Mutating a minibinder against a Curtobacterium flaccumfaciens nuclease-related protein

The target is a nuclease-related domain-containing protein from Curtobacterium flaccumfaciens.

Target sequence: MPWGRTTPPAPAHPRSAITTAEGTRRNEDPRDVGRGSHRRFAVALSSERQSTVAWKSGAAGEAVVGQALDAIASEEIVVLHDRRIPRTRANIDHIVITRAGVWVIDAKRYCGERPVLQVEGGLFRPRIEKLIVGGDRTKLVDSVLRQAALVHEVVDPVSVHGALCFVVADWPLFGGSFATRGIEVCWPKRPAKQLASLDGQVDVTAVAATITAHFPPA

Starting binder: MTLEEYKKHLDEFEREAEKLEEKIEKGIATEEDLELLMGMMPFMAFHVDEFMAPEYSEEFKERVKRVYARQERVLARLKALLKRKAQ

The two are predicted to dock like this:
Amino acid sequence: MPWGRTTPPAPAHPRSAITTAEGTRRNEDPRDVGRGSHRRFAVALSSERQSTVAWKSGAAGEAVVGQALDAIASEEIVVLHDRRIPRTRANIDHIVITRAGVWVIDAKRYCGERPVLQVEGGLFRPRIEKLIVGGDRTKLVDSVLRQAALVHEVVDPVSVHGALCFVVADWPLFGGSFATRGIEVCWPKRPAKQLASLDGQVDVTAVAATITAHFPPA
Amino acid sequence: MTLEEYKKHLDEFEREAEKLEEKIEKGIATEEDLELLMGMMPFMAFHVDEFMAPEYSEEFKERVKRVYARQERVLARLKALLKRKAQ
């Protein structure tokens, strides 16, 4: 399949590797780098800080958003990767179910480009917001809004939010995220950091089961 | 990551920036060099809270800012060079 040749493997189990102490998922997927979800993720992060190879090979690349999300997974935060939109060839990169609601997160790569919000009109013409990342990429916002709407149809009245993460983009050292039409535009680590601190009343187990049933693995 | 490990990263990033500056000056920088730079810059921005930990000295934090500012200047020059080569 030429499309989706970068389809990531299924994520590790959220809590079993940490909670059980013996939860070495050795009989799991082809990723054999010690696949206990939190333990292997933490070990991989340690390896990156001990080695220059990680950043030289683009360690902030395609997997960084998913890895940061896996690191916050728990009984209260369910992380799903690469879920197929039924009757289409399209996928949702990441769906995160929390007690505060559901997040749809899409990752895009425009190497060395700075994401900016361009605003036109608002005086004598309607206000128009454009996402500029080395060119007009506003259709990416449209896509995440559609993904969020599709998920919301399944979990209504649970709120669904969207984020676009630009990997290997030119982010300022401090700040630089923004929202456009309700979609957060940010660096790869930001959604995981924000989601880890949220709380609420959503029944995460029930909502995750519903989403898993309607959006199968790609 | 420890402070000593962050210092090793900064040393490495300064060395790589110097190499990139030389390649740009000689006109031989390539898209592979852009990929290398875009491994370092997102790593620093992605980990800014760790580089700016409150217990670190102000001198160290200013070094972090200077290294990143240098990388930003290299990025601008590199993008300009690569755009010219693509014409």

All structures and effects here were computed, not measured, and real binding may differ.

In round 1, the binder mutation F46→V likely tied on binding with the starting design, the first incumbent. From its loop, F46 had rested against the target's V64, P188 and K189, while valine reached only K189. The binder shifted and its K65 left target F174, but neither loss carried a clear cost. F46 stayed.

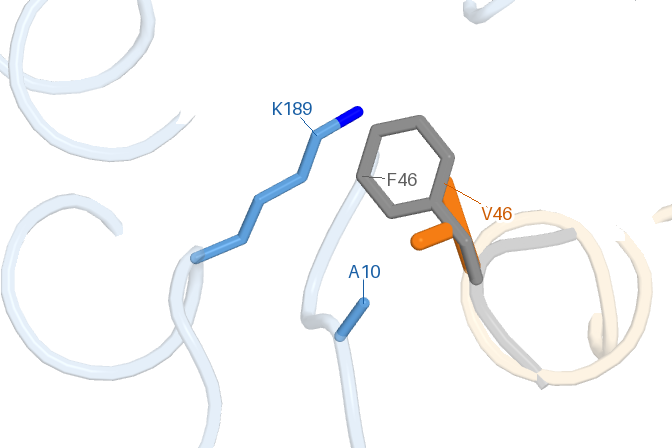
F46→V near target A10 and K189, with the old binder overlaid on the new pose, the old side chain gray, the new one orange and target residues blue. Only one of the repeated predictions is pictured each time, with dashes for its possible hydrogen bonds; the text counts only contacts that most of the models share.

Round 2 tried M38→S, which was flagged for a large predicted affinity loss. This helix 2 methionine had nestled against target C111, G112, V168 and A169. Serine kept C111 and hydrogen-bonded to the G112 backbone, but lost V168 and A169. A small polar group was probably a poor substitute for a long hydrophobic chain here.

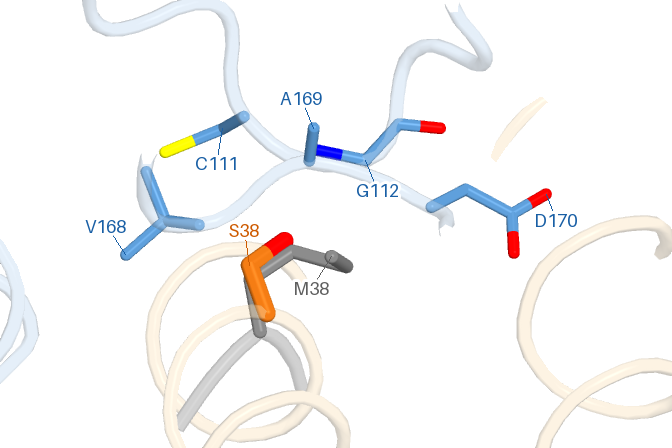
M38→S with target C111, G112, V168, A169 and D170.

The V48→A variant in round 3 was predicted to bind about as well as the incumbent. In helix 3, valine had touched target L173 and F174, and alanine kept only F174. That L173 contact seemed dispensable, though trimming it gained nothing, and V48 remained.

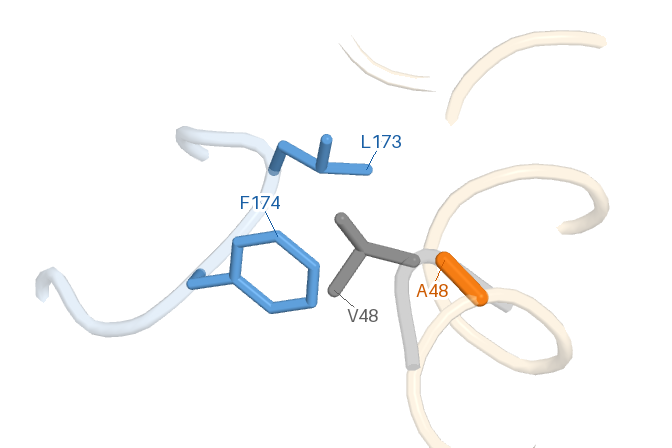
V48→A with target L173 and F174.

In round 4, F13→M likely made the binder looser. The helix 1 phenylalanine had leaned on target W55, whereas methionine found no lasting partner. Binder E12 also lost its hydrogen bond to W55, E16 slipped off that ring, and K79 lost its salt bridge to target E113. The aromatic side chain may have helped hold helix 1 against the tryptophan.

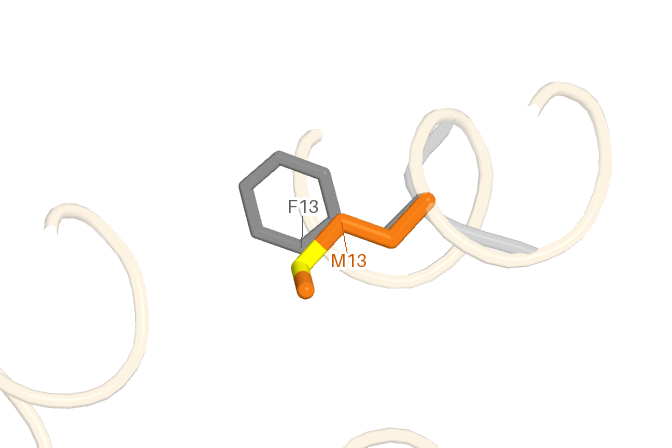
F13→M, with the old binder overlaid on the new pose and no target residue near enough to draw.

Predicted binding after D49→T, in round 5, was weaker. The helix 3 aspartate had formed a salt bridge with target K193, and the neutral threonine made no persistent contact. Losing the charge pair was the likeliest cause, although the binder also moved away from some contacts with target W55 and F174.

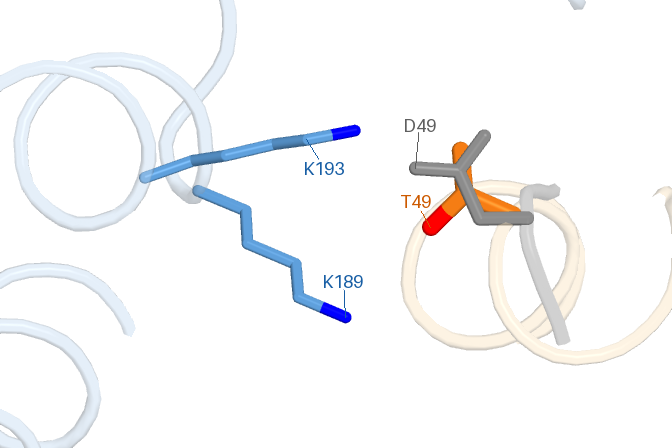
D49→T with target K189 and K193.

In round 6, E72→D likely lost to the incumbent on binding by a wide margin. The helix 4 glutamate had paired with target R114 while sitting near the like-charged D170. Aspartate, one methylene shorter, lost the salt bridge but remained near D170, and binder E12, F13 and E16 came off target W55. Apparently the acid needed enough reach to offset the repulsion beside it.

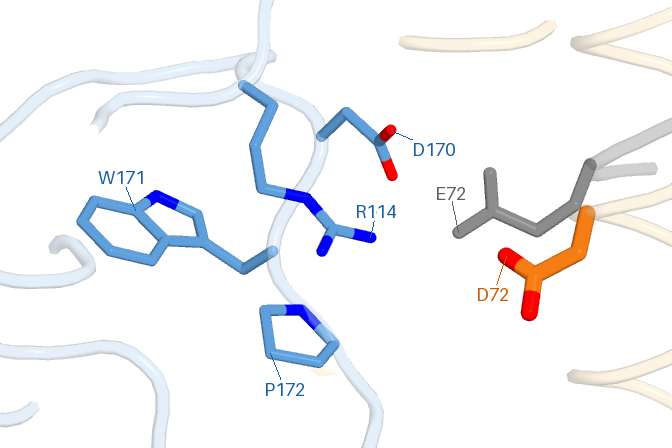
E72→D with target R114, D170, W171 and P172.

Round 7 shortened another acid, E50→D, and the result was a predicted drop in affinity. Neither residue at this helix 3 position engaged the target consistently. The binder shifted, but the contacts did not explain the loss. Aspartate's poorer fit in helices was one possibility.

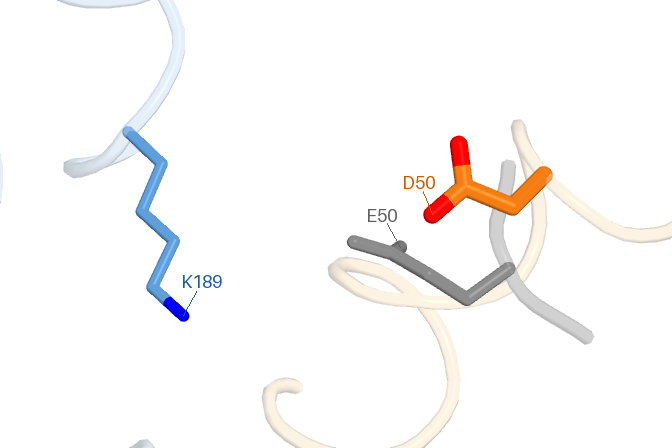
E50→D with target K189.

The K83→R variant in round 8 was predicted to bind better and became the incumbent. Neither lysine nor arginine held on to the target from this spot late in helix 4. The binder settled differently and its E16 lost contact with target W55, which left the gain unexplained.

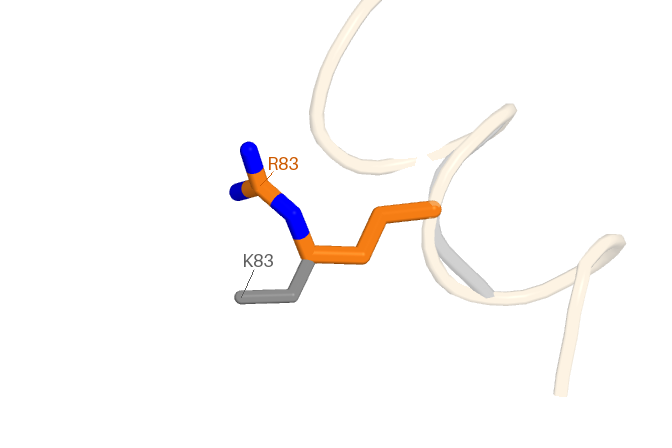
K83→R, with the old binder overlaid on the new pose and no target residue near enough to draw.

In round 9, H47→Q likely loosened binding relative to the new incumbent. The loop histidine had only grazed target R15, and glutamine just brushed target E22. As the binder moved, its E16 and L34 picked up target W55 and C111, while its P42 lost target V168. Any cost was probably indirect, and H47 stayed.

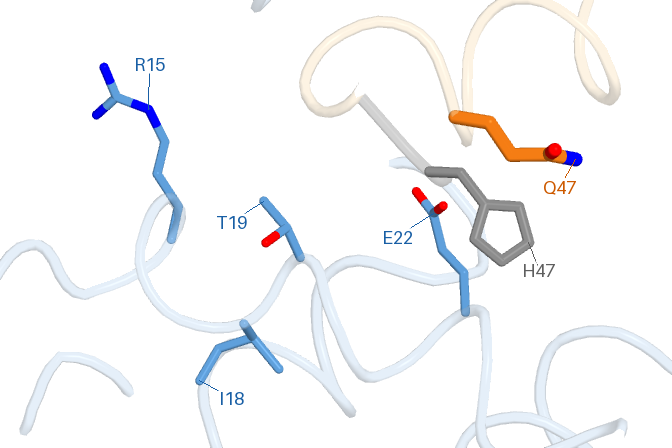
H47→Q with target R15, I18, T19 and E22.

Round 10 combined A45→Q and E55→Q, and predicted binding was stronger. In helix 2, alanine had hardly reached target L173, while the longer glutamine lay against both L173 and W187. Binder position 55, in a loop, stayed off the target before and after. Binder F46 also gained target A68, and K79 switched its salt bridge from target E113 to D170. Better packing at position 45 was a plausible reason, but neither mutation was tested alone. Both were carried forward.

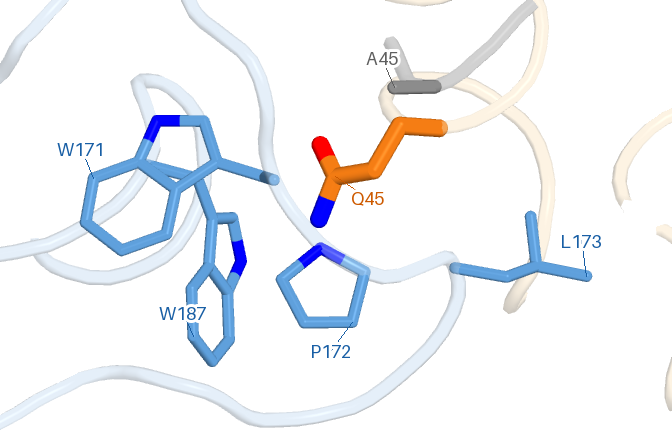
A45→Q with target W171, P172, L173 and W187.

Against that incumbent, P42→Q likely won on binding in round 11 and was kept. The helix 2 proline had touched target V168. Glutamine preserved that contact and added a hydrogen bond to the V168 backbone, although binder K79 lost its pairing with target D170. The new bond probably helped, and removing a proline may also have eased the helix.

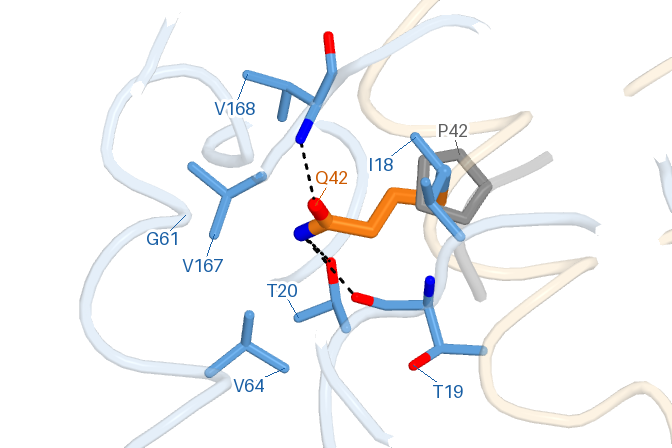
P42→Q with target I18, T19, T20, G61, V64, V167 and V168.

Round 12 paired L36→F with F43→I, both in helix 2, with no clear change in predicted affinity. L36 had contacted target W55 and K56, but phenylalanine there did not stay engaged. F43 had lain against target S51 and W55, while isoleucine touched W55, K56, A59 and A60. Binder M1 and Y6 took up W55 as F13 and M40 left it, and binder E5 paired with target R49. Gains and losses may have cancelled, and neither mutation was kept.

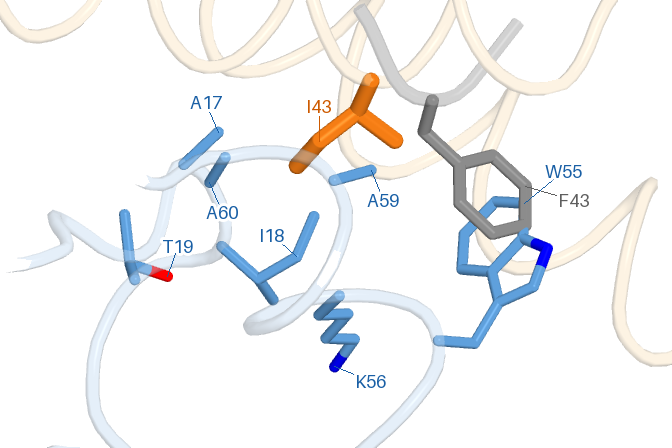
F43→I with target A17, I18, T19, W55, K56, A59 and A60.

In round 13, the F46→M variant bound about as well as the incumbent in the prediction. Methionine gave up target V64 and A68, gained P188, and retained both the packing and the backbone hydrogen bond with K189. Binder Q45 traded target W187 for a hydrogen bond to the A169 backbone. As with valine earlier, the ring seemed optional while K189 stayed covered. F46 remained.

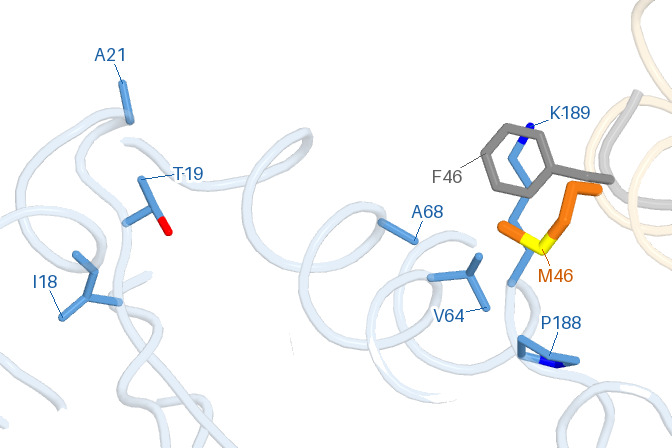
F46→M with target I18, T19, A21, V64, A68, P188 and K189.

F43→S, in round 14, likely made the binder neither tighter nor looser and was not adopted. Serine lost target S51 but still touched W55 and hydrogen-bonded to its backbone. Binder L36 and M40 left the tryptophan, while M1, Y6 and H9 moved onto it. This again suggested that different sets of residues could cover W55.

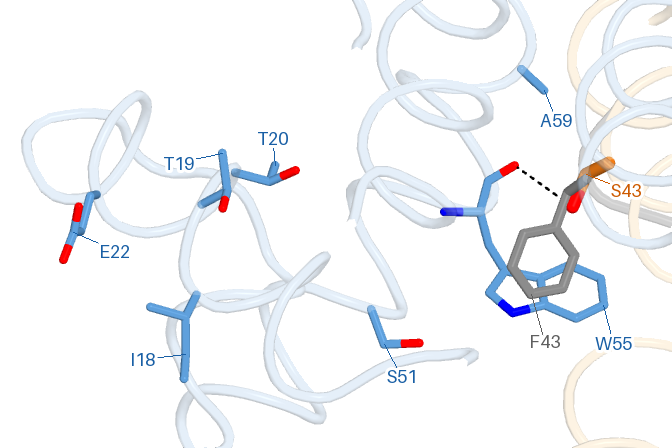
F43→S with target I18, T19, T20, E22, S51, W55 and A59.

Round 15 introduced E35→K and L75→Y together, and predicted binding was much weaker. In helix 2, E35 had formed a salt bridge with target R109, whereas lysine merely skimmed target G58. In helix 4, tyrosine kept leucine's contact with target D170 and added a hydrogen bond to the G112 backbone. Binder L34 lost target C111, and M38 lost A169. Reversing the charge opposite an arginine was the obvious suspect, but the bulkier tyrosine could not be ruled out.

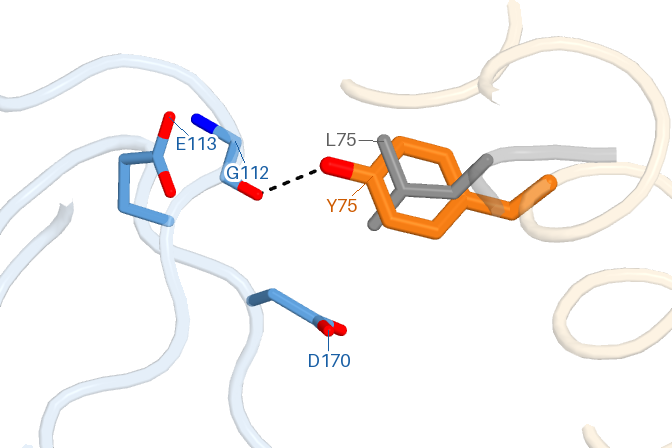
L75→Y with target G112, E113 and D170.

In round 16, M52→F likely tied with the incumbent on binding. The helix 3 methionine had rested on target F174, and phenylalanine touched both F174 and L173. Either hydrophobic side chain seemed adequate, so M52 stayed.

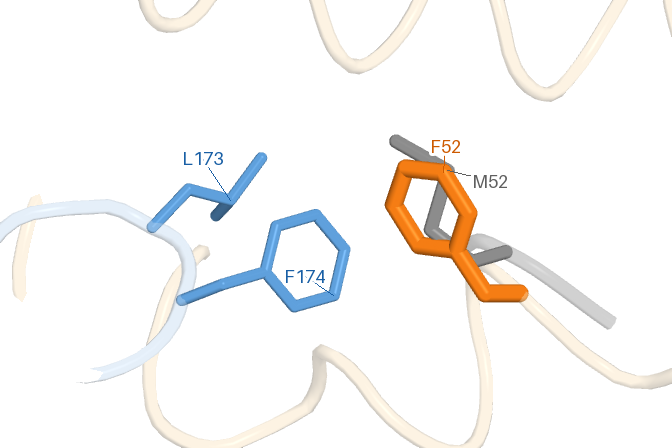
M52→F with target L173 and F174.

Round 17 tested E16→N, which came out as a probable no-op for affinity. By then the helix 1 glutamate only skirted target W55, and asparagine had no regular partner. There was apparently little to lose, and the incumbent stood.

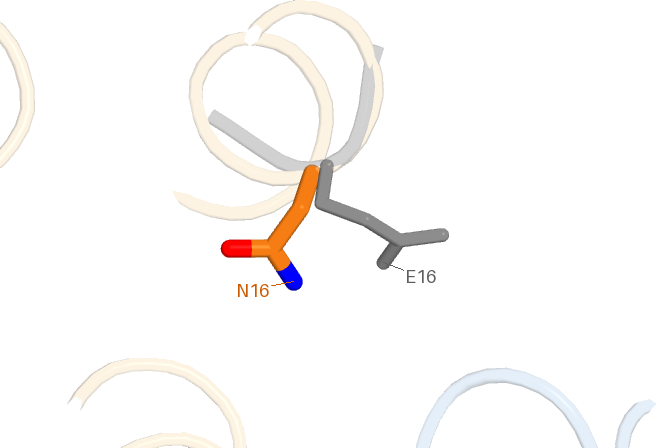
E16→N, with the old binder overlaid on the new pose and no target residue near enough to draw.

The best design overall was the round 11 variant, carrying P42→Q, A45→Q, E55→Q and K83→R. It was predicted to bind far better than the start, with a confidently modelled interface. In that model, binder K79 and R83 both formed salt bridges with target E113, a pairing R83 had not shown when introduced.

Final binder: MTLEEYKKHLDEFEREAEKLEEKIEKGIATEEDLELLMGMMQFMQFHVDEFMAPQYSEEFKERVKRVYARQERVLARLKALLRRKAQ

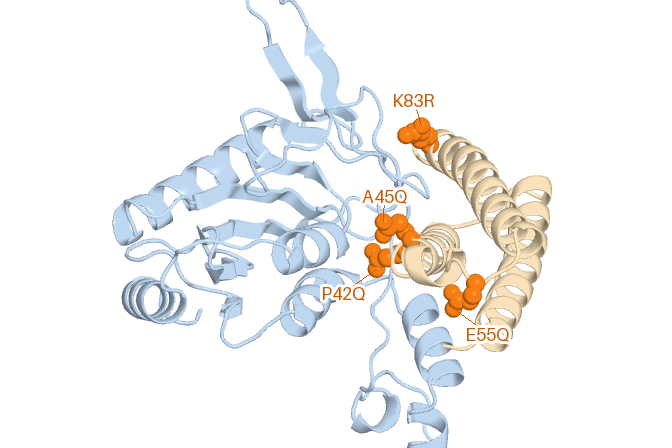
The final complex, with the target pale blue, the binder pale orange and side chains that differ from the start as orange spheres.

For this target, the predictions favored a long hydrophobic residue at binder position 38, against target C111, G112, V168 and A169. They also favored glutamate at 72 for target R114, aspartate at 49 for K193 and, less certainly, glutamate at 35 for R109. Glutamine suited position 42, where it bonded to the target's V168 backbone, and possibly 45, beside W187. Arginine was preferred at 83, perhaps because of target E113.

Target W55 stayed covered in the favored models, with phenylalanine preferred over methionine at binder 13, though the residues covering it could vary. Hydrophobic residues at binder 48 and 52 met target L173 and F174, as did the untested Y68 at L173. Positions 16, 43, 46, 48 and 52 tolerated the changes tried without a predicted gain. The predictions argued against serine at 38, shortening the acid at 72, threonine at 49 and the combination of K35 with Y75. They also disfavored Q47 and D50, despite how little those positions touched the target.